The target is a DUF6140 family protein from Alistipes.

Target sequence: MATWIIKTLFDILLPDGTKISKGTGVNIVGNHINPMFTNAGREAVKEAFKRQYGVDIPSHKINSGNMK

Starting minibinder sequence: SRIERLKRIVRETFGELAEELGGIPSSFAKLLKEAVENSKFQIIDLLDRGENALQAVENMIEIFKKAYHFASKEAKKIVKRLIKALKKLAKELD

Folding the sequences together gives this model.
Amino acid sequence: MATWIIKTLFDILLPDGTKISKGTGVNIVGNHINPMFTNAGREAVKEAFKRQYGVDIPSHKINSGNMK
Amino acid sequence: SRIERLKRIVRETFGELAEELGGIPSSFAKLLKEAVENSKFQIIDLLDRGENALQAVENMIEIFKKAYHFASKEAKKIVKRLIKALKKLAKELD
Repeated sequence: MATWIIKTLFDILLPDGTKISKGTGVNIVGNHINPMFTNAGREAVKEAFKRQYGVDIPSHKINSGNMK
Repeated sequence: SRIERLKRIVRETFGELAEELGGIPSSFAKLLKEAVENSKFQIIDLLDRGENALQAVENMIEIFKKAYHFASKEAKKIVKRLIKALKKLAKELD
């Protein structure tokens, strides 16, 4: 088990007008593979943003261009 | 077009590498296979949307370099080829 911090690399503008600032992070508990590598990890990132910030980032924006 | 050529290269190259990883009987190779498939789809989707594919490819190189150290001998060879393909793609996108 490992803990990862995944942060936005840029401002992300959501369809409802909400803006997620560059550098906004979430903590993911997972394995030794970066969560952005797996479907389960990307889903965990999406759910963590929902839980921590109340925002639902579209799945296509949960990618290595927007987050690291 | 240039974008369609790049998408075809990504589909073919990453598809081949993923299939090779699928032939390795280890749980970590299965994770690597999923990672390669995810990278393929992410790159293609970013190219289709006109979004920052270069940033994604650069981040993927960093991530796969770290994953390389946990890979078995057989998987290391495949990850090395993947990293070379990602670097070539980054040059095309830069």

Every structure and binding effect described here is computed rather than measured.

## Round 1: L31F/E51D/N59T/F64L

Predicted affinity falls with L31F/E51D/N59T/F64L, so the starting design remains the current lead. The binder gains an aromatic ring in helix 2, shortens an acidic loop residue, and takes on a threonine and loses a ring in helix 3. Neither version can be placed reliably on the target, so there are no contacts to explain the drop.

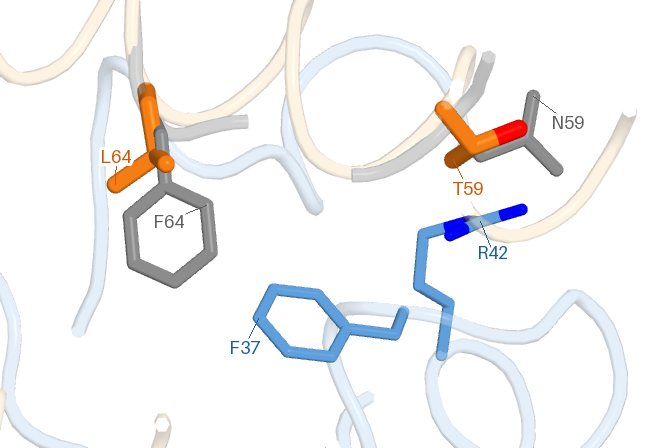
Binder replacements N59T/F64L near target F37 and R42, with the old binder overlaid on the new pose, old side chains in gray, new ones in orange and target residues in blue. Only one of the repeated predictions is pictured each time, with dashes for its possible hydrogen bonds; only those that persist from model to model count as bonds in the text.

## Round 2: M60L

On its own, M60L scores below the current lead. This helix 3 position stays hydrophobic, trading flexible methionine for branched leucine. Shape may matter here, but the binding geometry is uncertain with either residue.

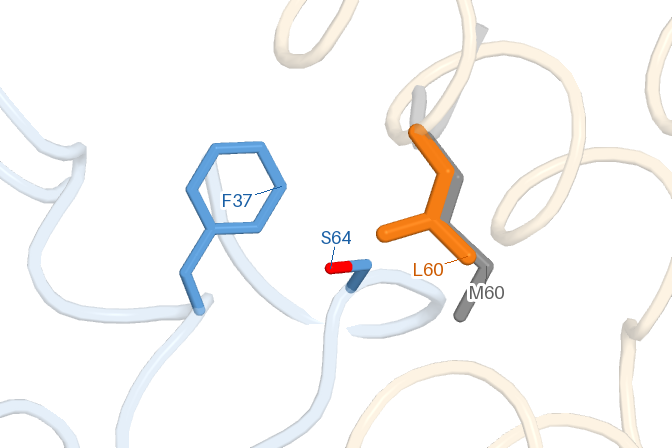
The binder's M60L, shown with target F37 and S64.

## Round 3: F28Y/L32V/E62D/I63K

The combination F28Y/L32V/E62D/I63K is computed to be unfavorable. In the binder's helix 2 it adds a hydroxyl and trims a hydrophobic side chain, while in helix 3 it shortens an acid and introduces a positive charge. No dependable pose emerges, and the loss cannot be assigned to any one replacement.

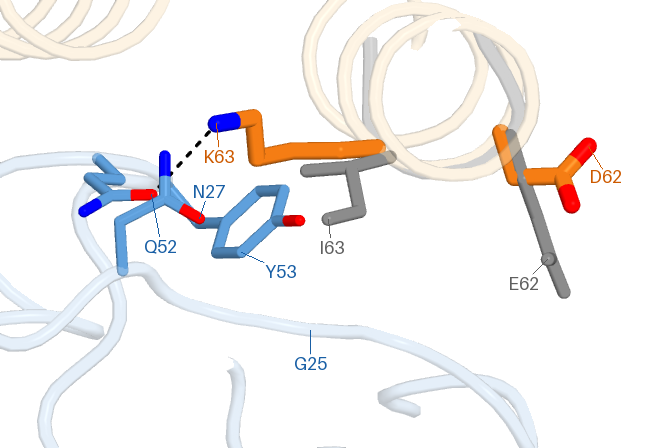
Binder I63K/E62D with target G25, N27, Q52 and Y53, the old binder overlaid on the new pose.

## Round 4: F28Y/L31I

With F28Y/L31I, predicted affinity is essentially unchanged, and the current lead stays. Both helix 2 replacements are conservative, keeping a ring at binder position 28 and an aliphatic side chain at 31. The pair seems tolerated, though it leaves the binder's placement unresolved.

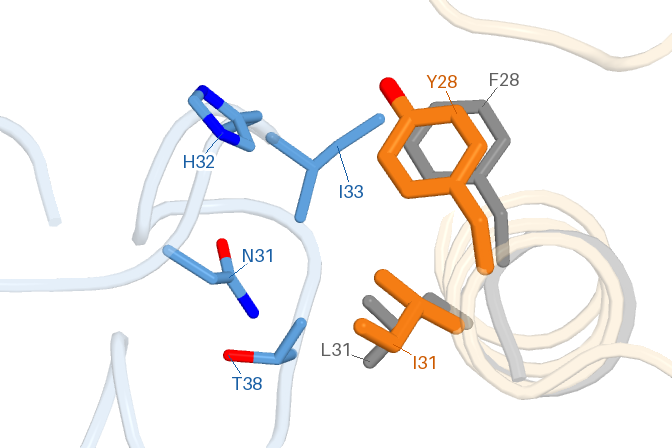
Binder L31I/F28Y beside target N31, H32, I33 and T38.

## Round 5: L31A/E34D/A35Y/N38D

Together, L31A/E34D/A35Y/N38D are predicted to destabilize the complex. They shift bulk one turn along the binder's helix 2 and add two aspartates. Aspartate is a poor helix former, which may contribute, but there is no trustworthy interface to inspect.

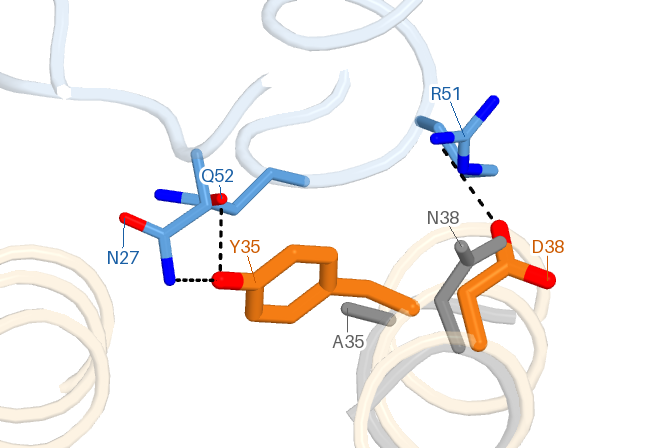
Binder N38D/A35Y with target N27, R51 and Q52, the old binder superimposed on the new pose.

## Round 6: L46Y/E62Y

The pair L46Y/E62Y scores below the current lead. Tyrosine often serves interfaces well because it can both bury surface and form hydrogen bonds. Here, adding one each to binder helices 2 and 3 produces no settled binding mode.

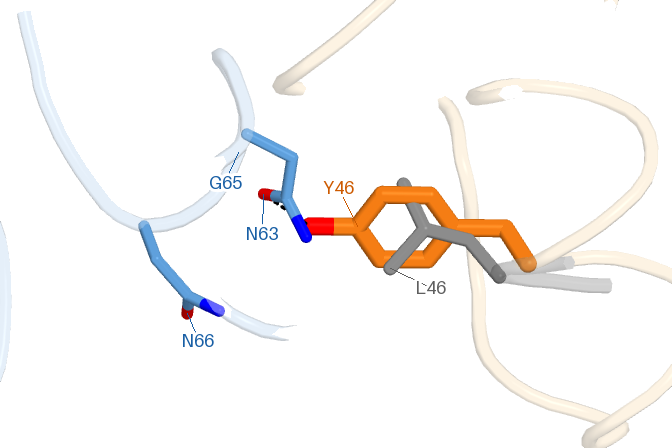
The binder's L46Y alongside target N63, G65 and N66.

## Round 7: N52G

Predicted affinity drops with N52G. Glycine removes an amide side chain from the binder loop between helices 2 and 3 and gives the backbone more freedom. Either could be costly, although the poses are too uncertain to say.

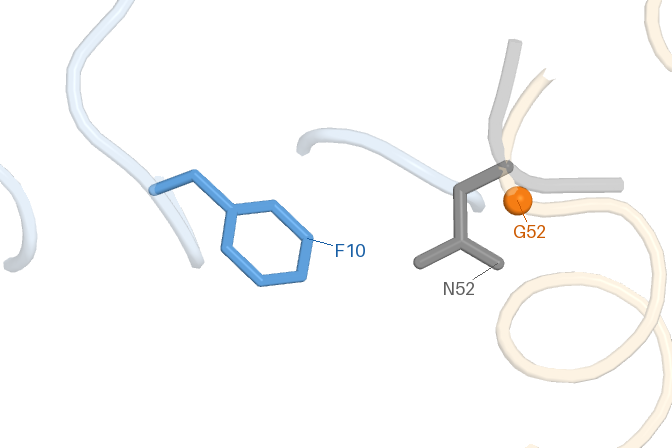
Binder N52G, shown with target F10.

## Round 8: A29G/E34D/Q42N/I63D

The set A29G/E34D/Q42N/I63D is computed to be unfavorable. Each replacement puts a residue less suited to a helix into binder helix 2 or 3. A weakened scaffold is a plausible cause, with no reliable contacts to check it against.

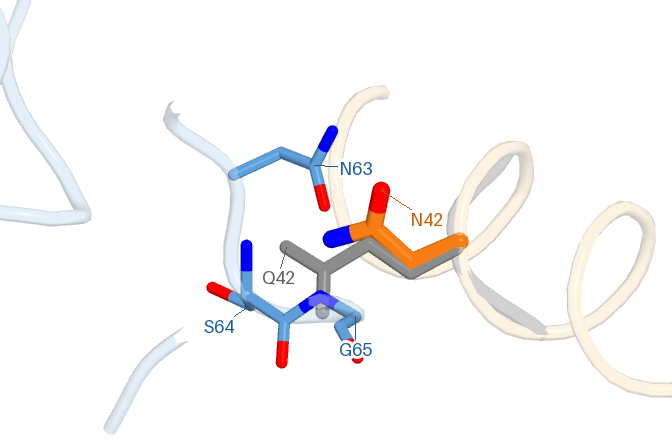
Binder Q42N with target N63, S64 and G65, the old binder overlaid on the new pose.

## Round 9: L32M/E34F/A56Q/F64I

The variant L32M/E34F/A56Q/F64I scores below the current lead. Across binder helices 2 and 3, it reshapes two hydrophobic residues, turns an acid into an aromatic and enlarges an alanine. Where it sits on the target remains unclear, and so does the cause.

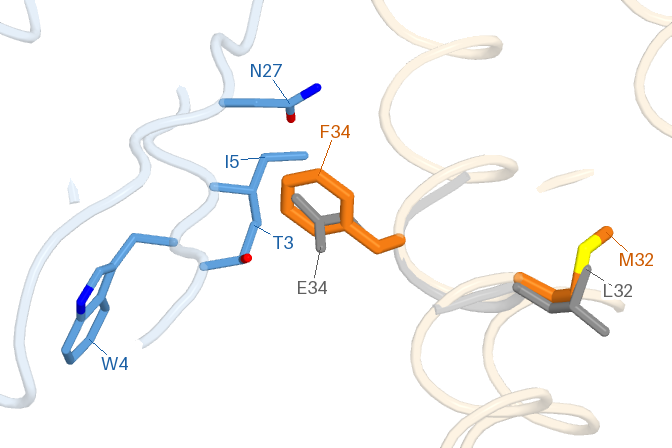
Binder E34F/L32M with target T3, W4, I5 and N27, the old binder superimposed on the new pose.

## Round 10: E34V/A35V

With E34V/A35V, predicted affinity falls. Valine branches close to the backbone, so two in a row may strain the binder's helix 2, though no firm pose supports that reading. The starting design is still the current lead.

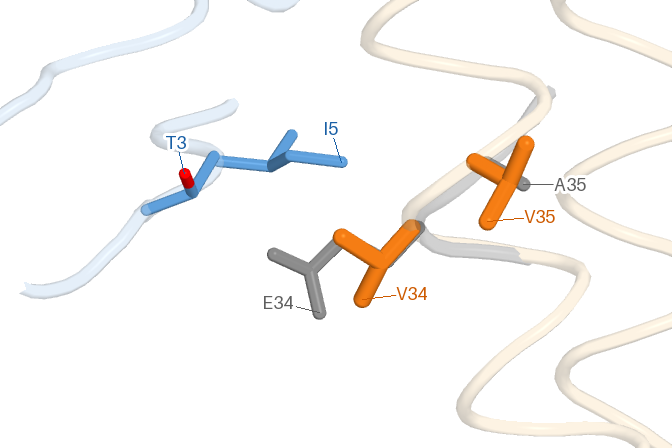
Binder E34V/A35V with target T3 and I5, the old binder overlaid on the new pose.

## Round 11: F70R

Predicted affinity rises with F70R, and this variant becomes the current lead. The binder now has a well-defined pose, in which its R70, on helix 3, rests against target H32 and hydrogen bonds to that residue's backbone.

Arginine offers a long stem for packing and a tip that donates hydrogen bonds, which phenylalanine cannot do. That combination may help fix the binder against this target loop.

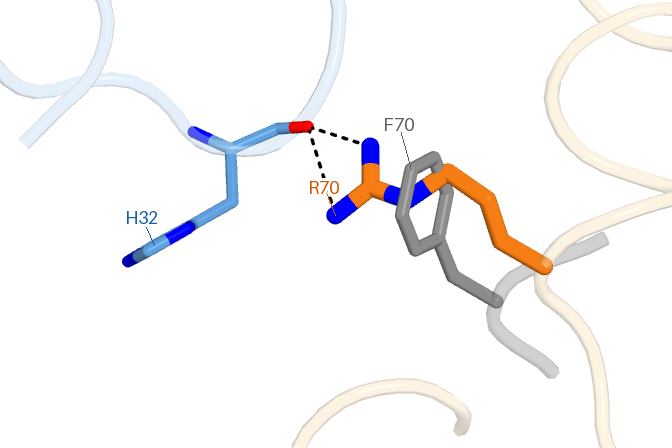
The binder's F70R next to target H32.

## Round 12: Q42H/E51D

The pair Q42H/E51D is predicted to destabilize the complex severely. In the current lead, binder Q42 reaches from helix 2 to hydrogen bond with the backbone of target M36 and S64. It also makes a further hydrogen bond to S64 and lies against target N63. The binder's loop residue E51 only grazes that same N63.

The variant loses its defined pose. Q42H is the likelier cause, since a rigid histidine ring would struggle to reproduce glutamine's bonding geometry, but the two replacements are not tested separately.

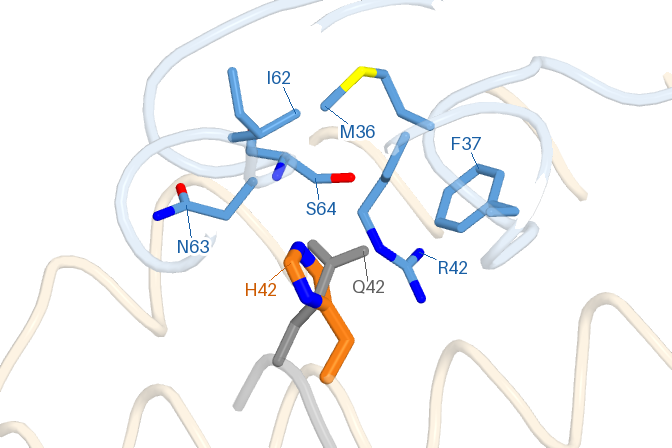
Binder Q42H among target M36, F37, R42, I62, N63 and S64.

## Round 13: D45Q/A56Q/E62D/R70Q

Predicted affinity falls steeply with D45Q/A56Q/E62D/R70Q. Beforehand, binder D45 brushes target H60, binder A56 sits against target S64, binder E62 forms a salt bridge with target K68, and binder R70 holds target H32. Afterward, the binder has no reliable placement.

Several explanations fit. Glutamine may crowd the space that alanine occupied, aspartate may be too short for the salt bridge, and the arginine that helped in round 11 is gone.

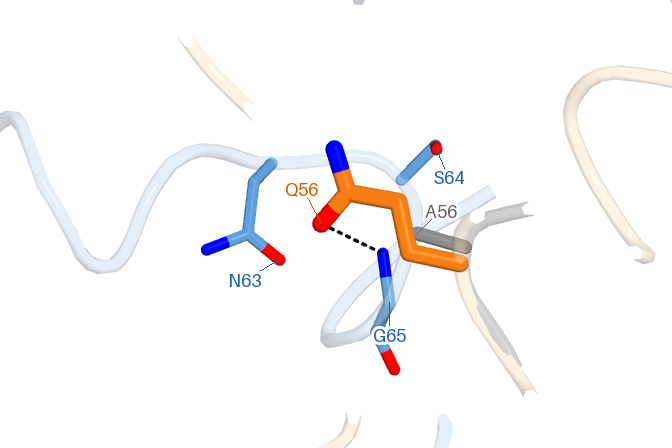
Binder A56Q beside target N63, S64 and G65.

## Round 14: I63V

The single replacement I63V scores far above the current lead and takes its place, with F70R retained. On binder helix 3, valine contacts target N34 and F37 just as isoleucine did, while binder R70 loses its hydrogen bond to the backbone of target H32.

These contacts do not explain so large a gain. The changed side chain shape may simply let the helix seat more comfortably.

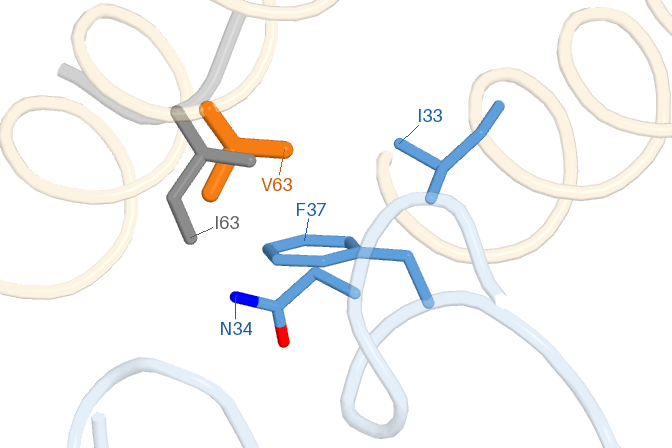
The binder's I63V with target I33, N34 and F37.

## Round 15: E34P

E34P is computed to be highly unfavorable. Binder E34 lies against target T38 and hydrogen bonds to the backbone of target N39, whereas the proline variant has no dependable pose. Proline lacks glutamate's hydrogen-bonding side chain and tends to kink helices, so it probably disturbs both this contact and the rest of helix 2.

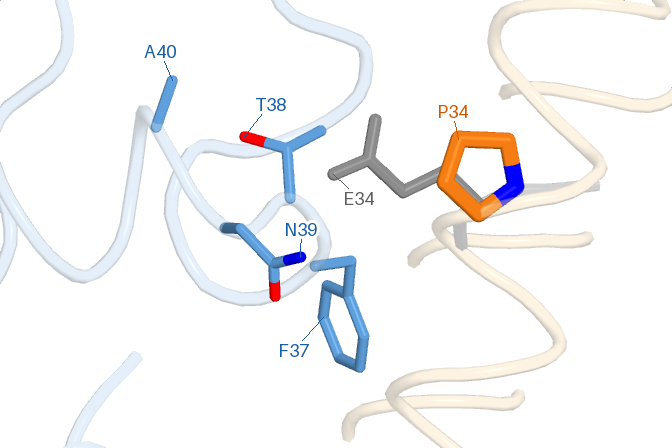
Binder E34P with target F37, T38, N39 and A40, the variant overlaid on the earlier design's pose.

## Round 16: K30S/V63F

K30S/V63F is predicted to stabilize the complex, and both replacements pass into the current lead. Binder position 30, on helix 2, makes no lasting target contact as lysine or serine. Binder F63 keeps valine's contacts with target N34 and F37 and extends to I33.

Elsewhere, binder L31 meets target H32, binder Q42 gains a hydrogen bond to target S64, and binder R70 recovers its bond to the H32 backbone. Binder N59 loses touch with target K68. Broader hydrophobic coverage by the new ring is a reasonable explanation, though K30S may contribute too.

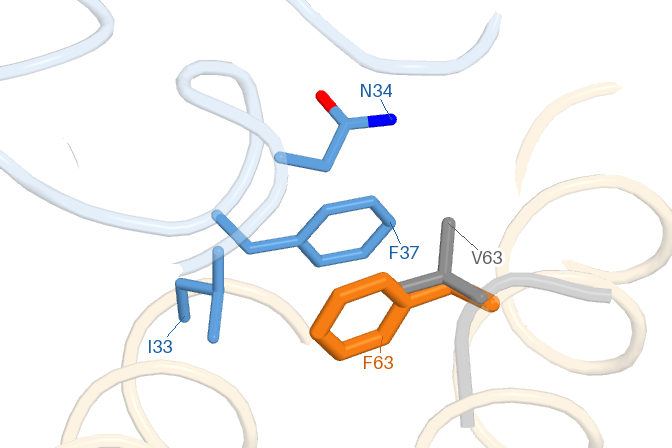
Binder V63F beside target I33, N34 and F37.

## Round 17: F63N

With F63N, predicted affinity falls sharply. The asparagine still touches target N34 and F37 but no longer reaches I33. Binder L31 shifts from target H32 to N31, binder N59 regains target K68, and binder R70 exchanges its bond to the H32 backbone for one to the side chain.

Losing target I33 is unlikely to be the whole story, since valine did well without it. More probably, a polar amide is a poor partner for the ring of target F37.

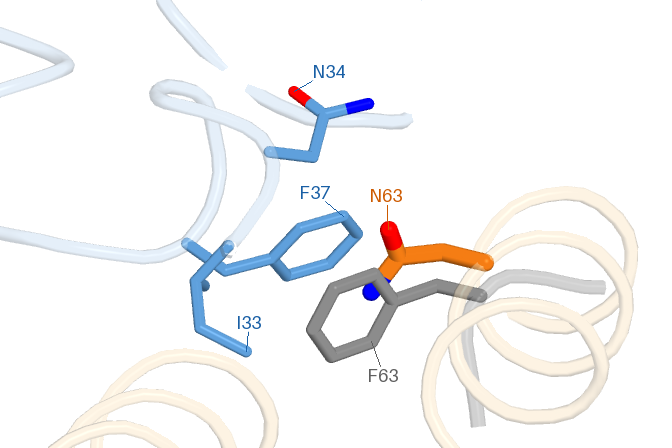
Binder F63N with target I33, N34 and F37.

## Round 18: I43L/N59F/F63V/K65E

The combination I43L/N59F/F63V/K65E scores above the current lead and replaces it. On helix 3, binder N59 had hydrogen bonded to the backbone of target S64. F59 gives up that bond and spreads across target N34, M36, F37, S64 and K68. One turn away, binder V63 touches only target F37, relinquishing I33 and N34. Binder positions 43 and 65 have no persistent target contact before or after.

Binder L31 moves from target H32 to N31, and binder E34 adds a hydrogen bond to target N39. Binder N52 takes over from Q55 against target F10, and binder R70 loses its bond to the target H32 backbone. Moving the ring from binder position 63 to 59 may cover the target's loops better, but no single replacement can be credited.

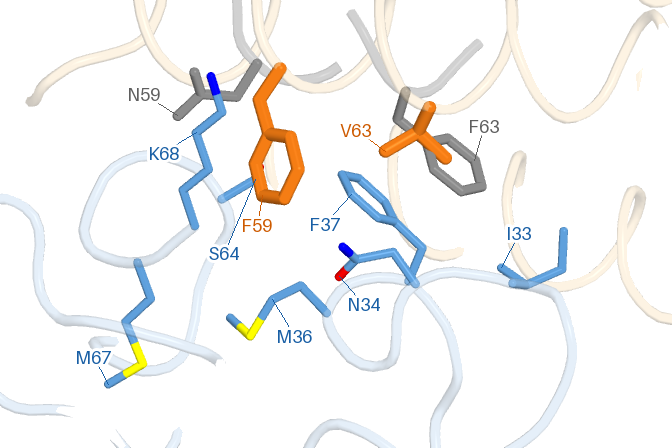
Binder N59F/F63V with target I33, N34, M36, F37, S64, M67 and K68.

## What this target wants

The best design overall comes from round 18. It carries K30S/I43L/N59F/I63V/K65E/F70R, has a confidently modelled interface, and stands far above the start in predicted affinity.

Final sequence: SRIERLKRIVRETFGELAEELGGIPSSFASLLKEAVENSKFQLIDLLDRGENALQAVEFMIEVFEKAYHRASKEAKKIVKRLIKALKKLAKELD

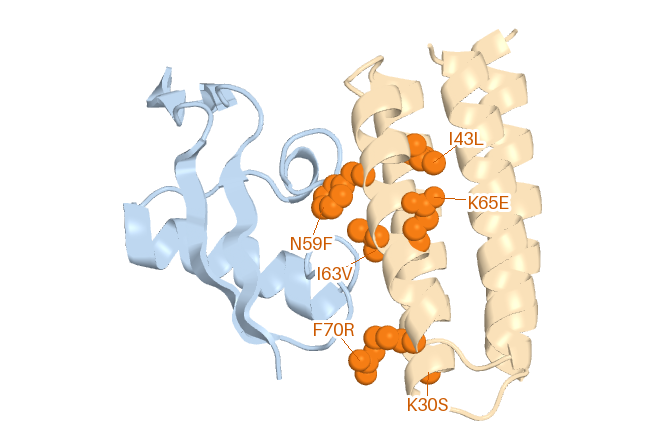
The whole final complex, with the target in pale blue, the binder in pale orange and side chains that differ from the start as orange spheres.

The predictions favor a binder that lays helices 2 and 3 across a site made mostly of loops, with a hydrophobic patch around target F37. Binder F59, M60 and V63 supply that patch, while binder F28 and L31 cover target I33. The two highest-scoring designs have a phenylalanine at either 59 or 63, and position 63 does well as valine or phenylalanine.

Around the patch, the favored side chains are polar and have reach. Binder Q42 bonds to the backbone of target M36 and S64, binder E34 to target N39, and binder N38 to target N39 and R42. Binder E62 pairs with target K68, and binder R70 leans on target H32. Arginine is preferred to phenylalanine there, although its hydrogen bond appears dispensable. Only F70R and I63V show a predicted benefit in isolation.

The predictions argue most clearly against proline at binder position 34 and asparagine at 63. Less directly, from combined replacements, they favor keeping glutamine at 42, a small residue at 56 and glutamate at 62.